A nanobody against an anti-sigma-factor antagonist from Intrasporangium

A helical surface that mixes leucines with charged side chains poses a double problem: a partner must shield the nonpolar groups from water without stranding the charges. The anti-sigma-factor antagonist from Intrasporangium offers such a site, with a short strand alongside. Every effect described here comes from a computed assessment of a predicted complex, and neither structures nor outcomes are measured.

Target sequence: MEDVNESGLVHVTLDERSLPHDLLLLRASTAECLTRGRGSVVVDISSLRRLSSETIAALLWTRRKCSGLGIGFTIVGARAAAAQSLSRCGMAEQLTVGGG

Starting nanobody: EVQLLESGGGLVQAGDSLRLSCAASGRTSRIVALGWFRQAPGKEREFVAAINLSDDIPYYADSVKGRFTISRDNAKNTVYLQMNSLKPEDTAIYYCAASRLTYTDYNDVTVKTTYWGQGTQVTVSS

A model of the two together, with the target as the first chain:
């Protein structure tokens, strides 16, 4: 049962075994938020030990699109290597919502 | 409600090519992606290729990049998988799959693969 207080939330899980398909789903789900002009995107990367360049590019694309329309974007479940990669490319802020 | 009709499988030799097709019919308005998964004997179903129907951006599994090309007919919900330089490791049942937008009662949105074809056998002999 999802949190009933969140409206327009998009959830995408990235899995190494289906990664290209999951990246397609991320792009399609994000596009729906962009079309509606509201909502938020949450990406769960807890199954990824490391991030491929395609995954990093997709996450950067998502951040850019969401930021342009004030749509929330959060990355959850980053393992140590993934978190380090995201920090190096300037996405540390997306790793936690309330960590500030 | 969504029906996926596959064709084009068969028996070929390593190095040969095959072209699979899949036509989607029925209630297709929420279908955002069409593509292919495959399942070899004793293995889990794995992603092969799919195309985003809104922008025609293709996505491929690493194992098929450079050898397989996915495309679609702009006038129809039909996708084609051109499989070149086939290897014995490509032997599998190939399933057409459609992914659609799903809304909850609270307007949360997810995209999941929700429709599957019956599968078409591709066998590549060495």
């Amino acid at each position: 049962m999802e949190d009933v207080n969140e409206s327009g939330l998009v959830h995408v899980t990235l899995d190494e075994r289906s990664l290209p398909h999951d990246l397609l789903l991320l792009r399609a789900s994000t596009a729906e938020c962009l079309t509606r002009g509201r909502g938020s995107v949450v990406v769960d990367i807890s199954s990824l030990r490391r991030l491929s360049s395609e995954t990093i590019a997709a996450l950067l694309w998502t951040r850019r699109k969401c930021s342009g329309l004030g749509i929330g974007f959060t990355i959850v479940g980053a393992r140590a290597a993934a978190a380090q990669s995201l920090s190096r490319c300037g996405m540390a802020e997306q790793l936690t919502v309330g960590g500030g | 409600e969504v029906q996926l009709l596959e064709s084009g499988g068969g028996l070929v030799q390593a190095g040969d090519s095959l072209r699979l097709s899949c036509a989607a019919s029925g209630r297709t308005s929420r279908i955002v992606a069409l593509g292919w998964f495959r399942q070899a004997p004793g293995k889990e179903r794995e992603f092969v290729a799919a195309i985003n129907l809104s922008d025609d951006i293709p996505y491929y599994a690493d194992s098929v990049k450079g050898r397989f090309t996915i495309s679609r007919d702009n006038a129809k919900n039909t996708v084609y998988l051109q499989m070149n330089s086939l290897k014995p490791e490509d032997t599998a049942i190939y399933y057409c799959a459609a992914s659609r937008l799903t809304y909850t009662d609270y307007n949360d949105v997810t995209v999941k693969t929700t429709y599957w074809g019956q599968g078409t056998q591709v066998t590549v002999s060495s």

Numbering is sequential along each chain, with no antibody scheme, and all mutations are in the nanobody. At the start, its framework residues F37 and F47 cover target H21, while CDR2 spans target L23, L24 and R27. CDR3 lies across target L25, S29 and E32 and hydrogen-bonds to the strand at target L9. Each candidate is compared with the parent sequence, the best design up to that point.

The first candidate, Y106S with N107G in CDR3, is predicted to strengthen binding and becomes the parent sequence. Position 106 only grazes the region around target S7 with either side chain, and position 107 keeps its backbone hydrogen bond to target R36. The contacts hardly explain the gain, though smaller residues may let the loop settle more easily.

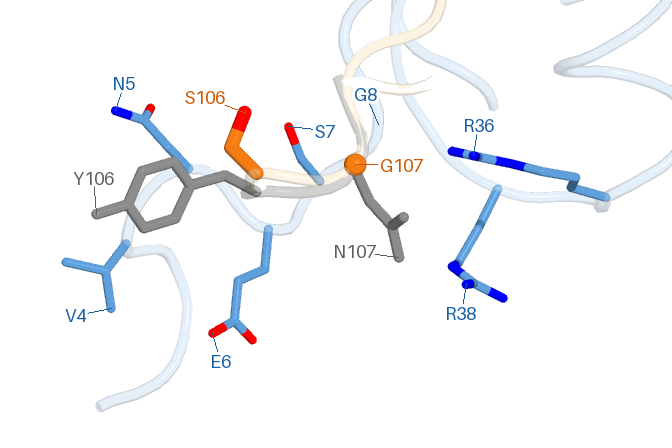
N107G and Y106S near target S7, G8 and R36, with old side chains gray, new ones orange and target residues blue. The close-ups each come from a single predicted structure, whose polar contacts are dashed; the discussion ignores those that don't recur across predictions.

I57H with V109I leaves predicted binding about the same, and neither is kept. Histidine rests on target R27 as isoleucine does. The larger I109 retains the backbone pairing with target L9 and adds contact with target G8, but binder D108 loses its hydrogen bond to the L9 backbone, so gains and losses may cancel.

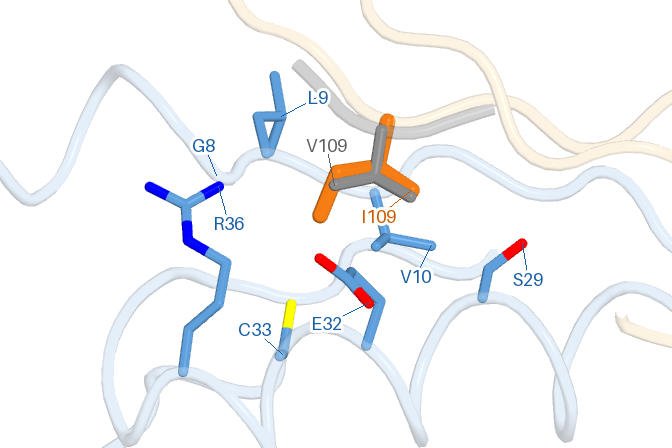
V109I beside target G8, L9, V10 and E32.

Together, Y59F, S99G, G107A and D108Y are predicted to weaken binding greatly, and no reliable pose emerges. In the parent sequence, Y59 lies on target L23 and L24, and D108 hydrogen-bonds to target L9. Phenylalanine preserves the ring at 59, while tyrosine brings much more bulk to 108, but the blame cannot be apportioned.

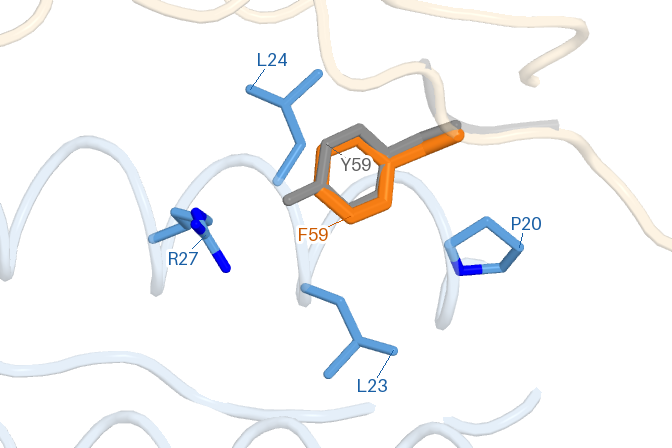
Y59F laid onto the parent's pose, with target P20, L23, L24 and R27.

A large predicted weakening follows Y59E, S106L, V111T and T113I, again without a dependable pose. Glutamate would put a charge against target L23 and L24, threonine would add polarity against target L25 and A28, and isoleucine cannot reproduce the hydrogen bond from T113 to target H21. Any of these could be costly.

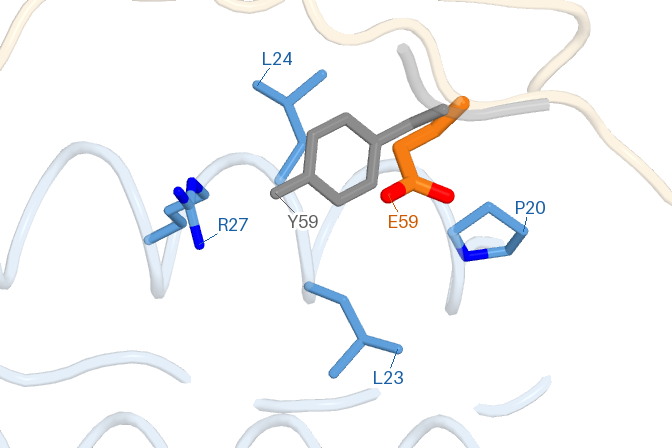
Y59E with target P20, L23, L24 and R27.

The candidate with I57T, S106G, T110G and T113L is predicted to weaken binding sharply. The shorter T57 scarcely reaches target R27, and L113 has no lasting contact in place of the bond to target H21. The nanobody shifts, also losing the hydrogen bonds from Y103 to target E32 and from D108 to target L9.

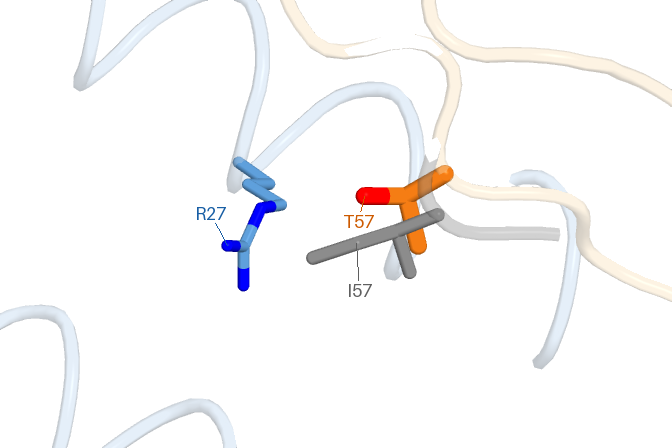
I57T beside target R27.

S99V, L101P, Y103R and D108T, all in CDR3, are predicted to weaken binding severely. V99 gains contact with target L25 and P101 still meets target E32, but the pose moves and T108 only brushes target L9. Where Y103 hydrogen-bonds to target E32 and leans on target R36, arginine brings a positive charge close to R36, a likely source of repulsion.

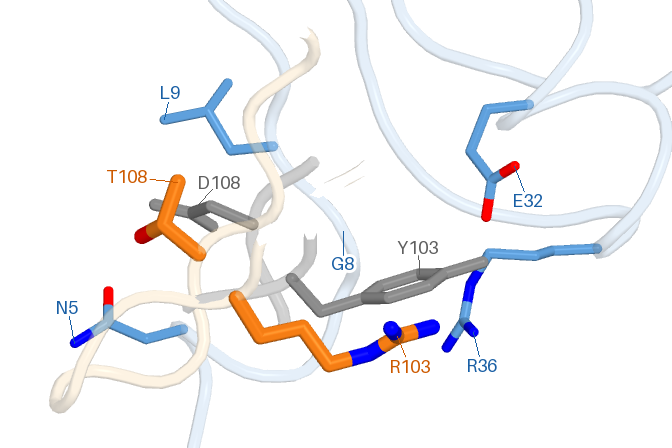
Y103R and D108T with target L9, E32 and R36.

With I57Q, Y59L, G107V and V111T, predicted binding is far weaker and the placement is uncertain. The set removes the ring from target L23 and L24 and makes the side chains facing target R27 and L25 more polar. Valine may also restrict the backbone at 107, which bonds to target R36 in the parent sequence.

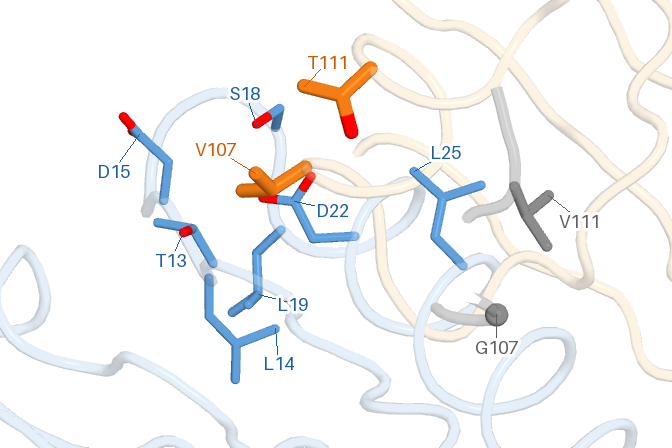
V111T and G107V laid onto the parent's pose, with target D15, L19, D22 and L25.

Combining L101V, S106Y, D108M and V111Y is predicted to weaken binding markedly, leaving no trustworthy pose. V111 normally sits against target L25, A28 and S29, where a tyrosine may not fit. The shortened side chain facing target E32 and the loss of the carboxylate near target L9 are other possible causes.

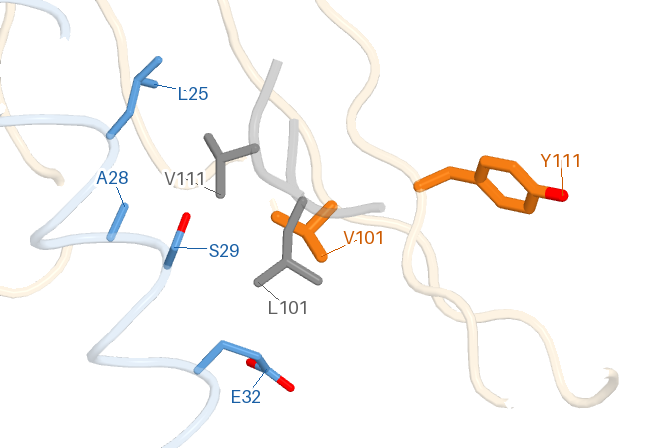
V111Y and L101V laid onto the parent's pose, with target L25, A28, S29 and E32.

The pair N52P and V109I is predicted to weaken binding heavily, and the complex is not modelled with confidence. Since V109I is tolerated alongside I57H, suspicion falls on the proline. N52 makes only glancing contact with target R27 and A28, but proline lacks a backbone NH and may distort CDR2.

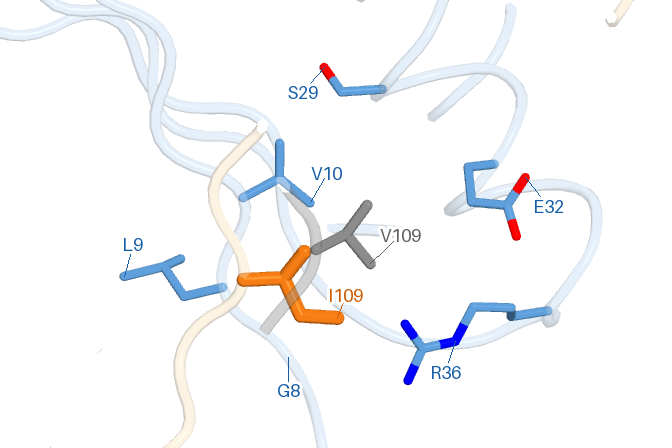
V109I with target L9, V10, S29 and E32.

For V32T, I51L, Y59T and T113H, the prediction is much weaker binding with no settled pose. Binder V32 touches target A28, and Y59 covers target L23 and L24, so both threonines bring hydroxyls to nonpolar surfaces. Histidine at 113 can form hydrogen bonds, but may be too long to copy the one to target H21.

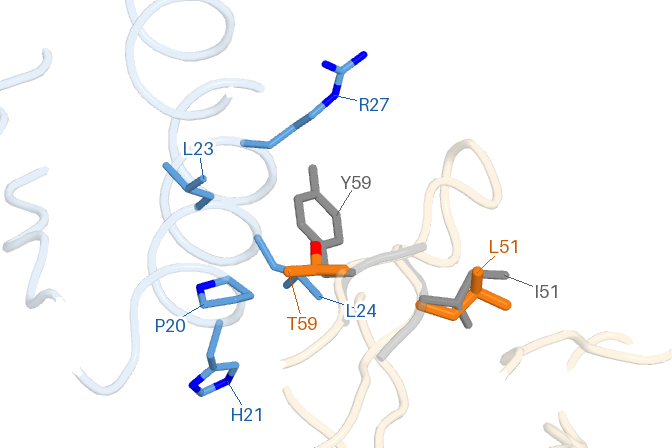
Y59T and I51L laid onto the parent's pose, with target L23, L24 and R27.

L101F with Y103N is predicted to weaken binding greatly and gives no credible pose. Both original residues rest on target E32, and Y103 also hydrogen-bonds to it and touches target R36. Asparagine probably lacks the reach for both roles, although crowding by phenylalanine cannot be excluded.

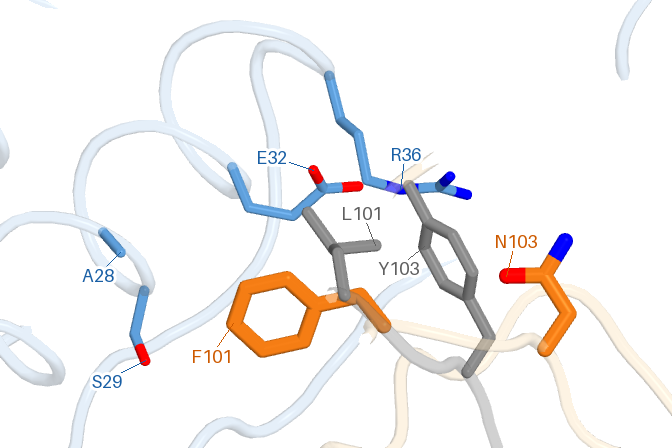
L101F and Y103N with target A28, S29, E32 and R36.

N52L, I57H, P58T and V109I together are predicted to strengthen binding, and all four pass into the parent sequence. L52 turns a glancing contact into packing on target L24, R27 and A28. H57 stays on target R27, I109 extends to target G8, C33 and R36, and binder D108 trades its hydrogen bond to target L9 for bonding to target S7. Because I57H and V109I are neutral as a pair, the gain appears to need N52L, P58T or both. A nonpolar residue at 52 plausibly suits the hydrocarbon stalk of target R27, whereas T58 has no persistent contact.

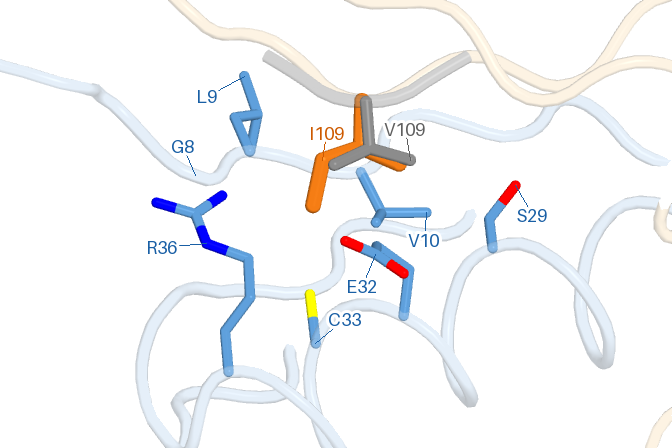
V109I among target G8, L9, V10, E32, C33 and R36.

On this background, Y59F, L101R, S106Y and D108S are predicted to weaken binding drastically, with no reliable placement. Y59, which now also touches target R27, loses its hydroxyl, and the carboxylate near target S7 disappears. Arginine at 101 could in principle pair with target E32, but any such benefit fails to rescue the set.

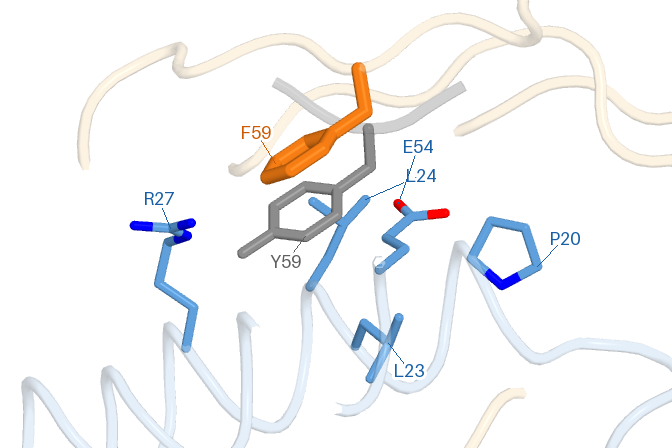
Y59F with target L23, L24, R27 and E54.

A steep weakening of binding is predicted for A50H, Y59M, S99L and L101S. Several contacts are new: L99 meets target L24 and L25, S101 hydrogen-bonds to target E32, and M59 reaches target P20 while leaving R27. However, binder A33 loses target L24, V111 loses target L25, and T113 loses its bond to target H21. Added bulk at 50 and 99 may displace established contacts.

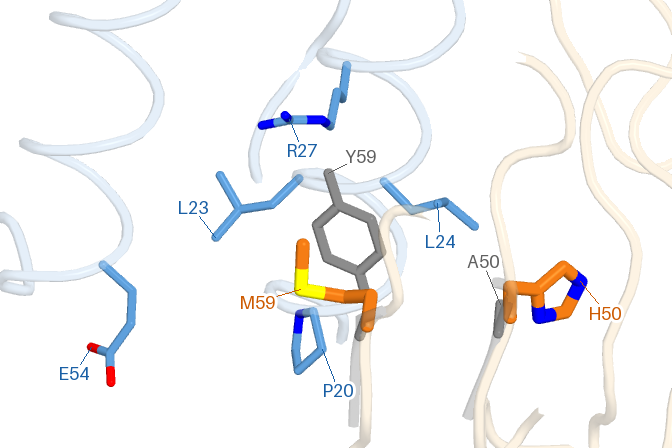
Y59M and A50H with target P20, L23, L24 and R27.

The candidate carrying S29F, L52V, D56G and T110S is predicted to strengthen binding and takes over as the parent sequence. V52 keeps target R27 but gives up L24 and A28, and binder V111 loses target L25. Binder positions 29, 56 and 110 have no sustained target contact before or after. The contacts do not account for the improvement, which might arise from loop conformation.

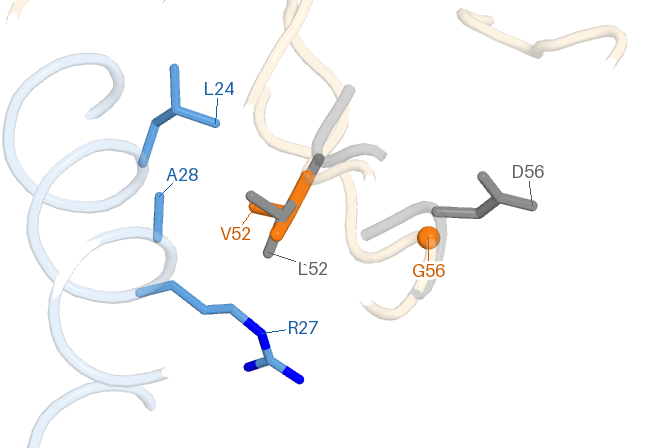
L52V and D56G near target L24, R27 and A28.

I109L with V111F is predicted to weaken binding substantially. Leucine keeps the backbone pairing with target L9 but loses target G8 and S29. Phenylalanine exchanges target S29 for L25, and although binder Y103 gains a hydrogen bond to target R36, T113 loses its bond to target H21. Both replacements are nonpolar, so shape is the likely difficulty.

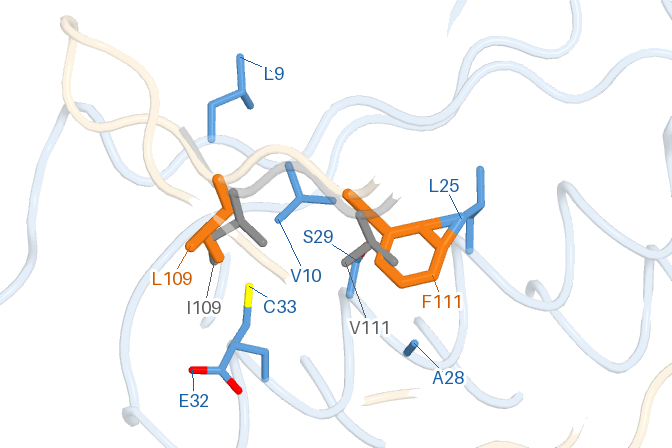
I109L and V111F with target L9, V10, L25, A28 and S29.

Under A50I, D55W, Y103D and T113E, predicted binding weakens sharply and the pose is unresolved. Tryptophan cannot keep the salt bridge from D55 to target R27, and aspartate at 103 would set a negative charge near target E32. The side chains facing target L24 and H21 also grow, so no single cause stands out.

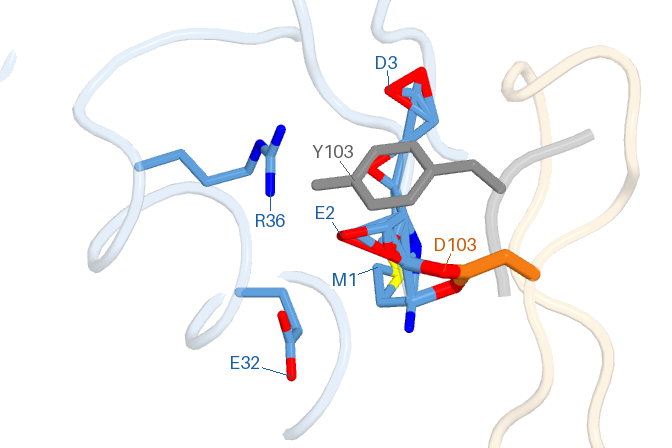
Y103D with target E32 and R36.

V52L, H57I, I109V and T113P are predicted to weaken binding, though less severely. L52 regains target L24 and A28, while binder A50 and V32 lose those same respective contacts. I57 stays on target R27, V109 gives up target G8, and P113 touches target H21 without the hydrogen bond. Broader contact at 52 does not ensure a better modelled interface.

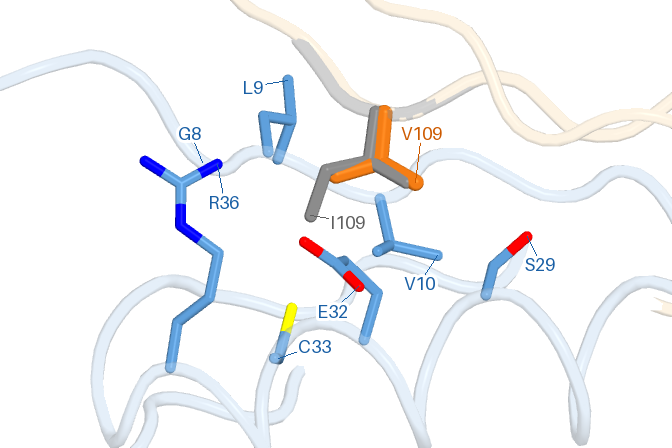
I109V with target G8, L9, V10, S29 and E32.

H57D, Y103D, I109S and V111I are predicted to weaken binding greatly, with no convincing pose. Aspartate at 57 might attract target R27, but the one at 103 again risks repelling target E32. Serine also removes most of the hydrocarbon that I109 places against target V10, S29 and E32.

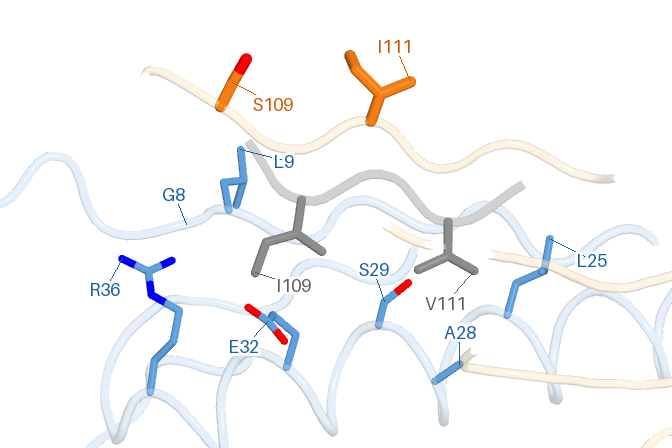
I109S and V111I laid onto the parent's pose, with target L9, A28, S29 and E32.

The best design overall carries S29F, N52V, D56G, I57H, P58T, Y106S, N107G, V109I and T110S. It has a confidently modelled interface and is predicted to bind far more strongly than the starting nanobody.

Final sequence: EVQLLESGGGLVQAGDSLRLSCAASGRTFRIVALGWFRQAPGKEREFVAAIVLSDGHTYYADSVKGRFTISRDNAKNTVYLQMNSLKPEDTAIYYCAASRLTYTDSGDISVKTTYWGQGTQVTVSS

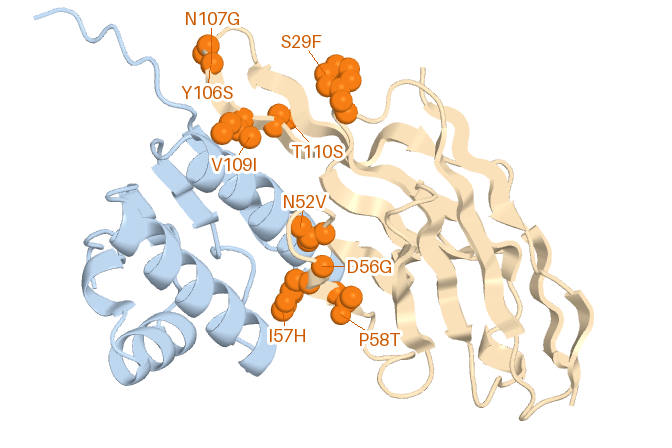
The whole final complex, with the target pale blue, the nanobody pale orange and the changed side chains as orange spheres.

The predictions favor covering the target's helical face with closely fitting side chains: F37 and F47 at target H21, small A33 and A50 at target L24, Y59 across target L23, L24 and R27, and V32 and V111 at target A28. Target R27 takes a salt bridge from D55 and packing from V52 and H57, while framework E44 and K65 pair with target R17 and E54. In CDR3, the favored arrangement has L101 and a hydrogen-bonding Y103 at target E32, D108 against target L9, and the hydroxyl of T113 at target H21. Position 109 pairs its backbone with target L9 and suits a beta-branched nonpolar residue, and small residues serve at 106 and 107.

The predictions disfavor a charge at 103, between target E32 and R36, an aromatic ring at 111 and proline at 52. Every candidate that replaces Y59, L101, Y103, D108, V111 or T113 is predicted to bind more weakly. Since mutations always come in groups, this argues for preserving these residues without showing that any one is indispensable.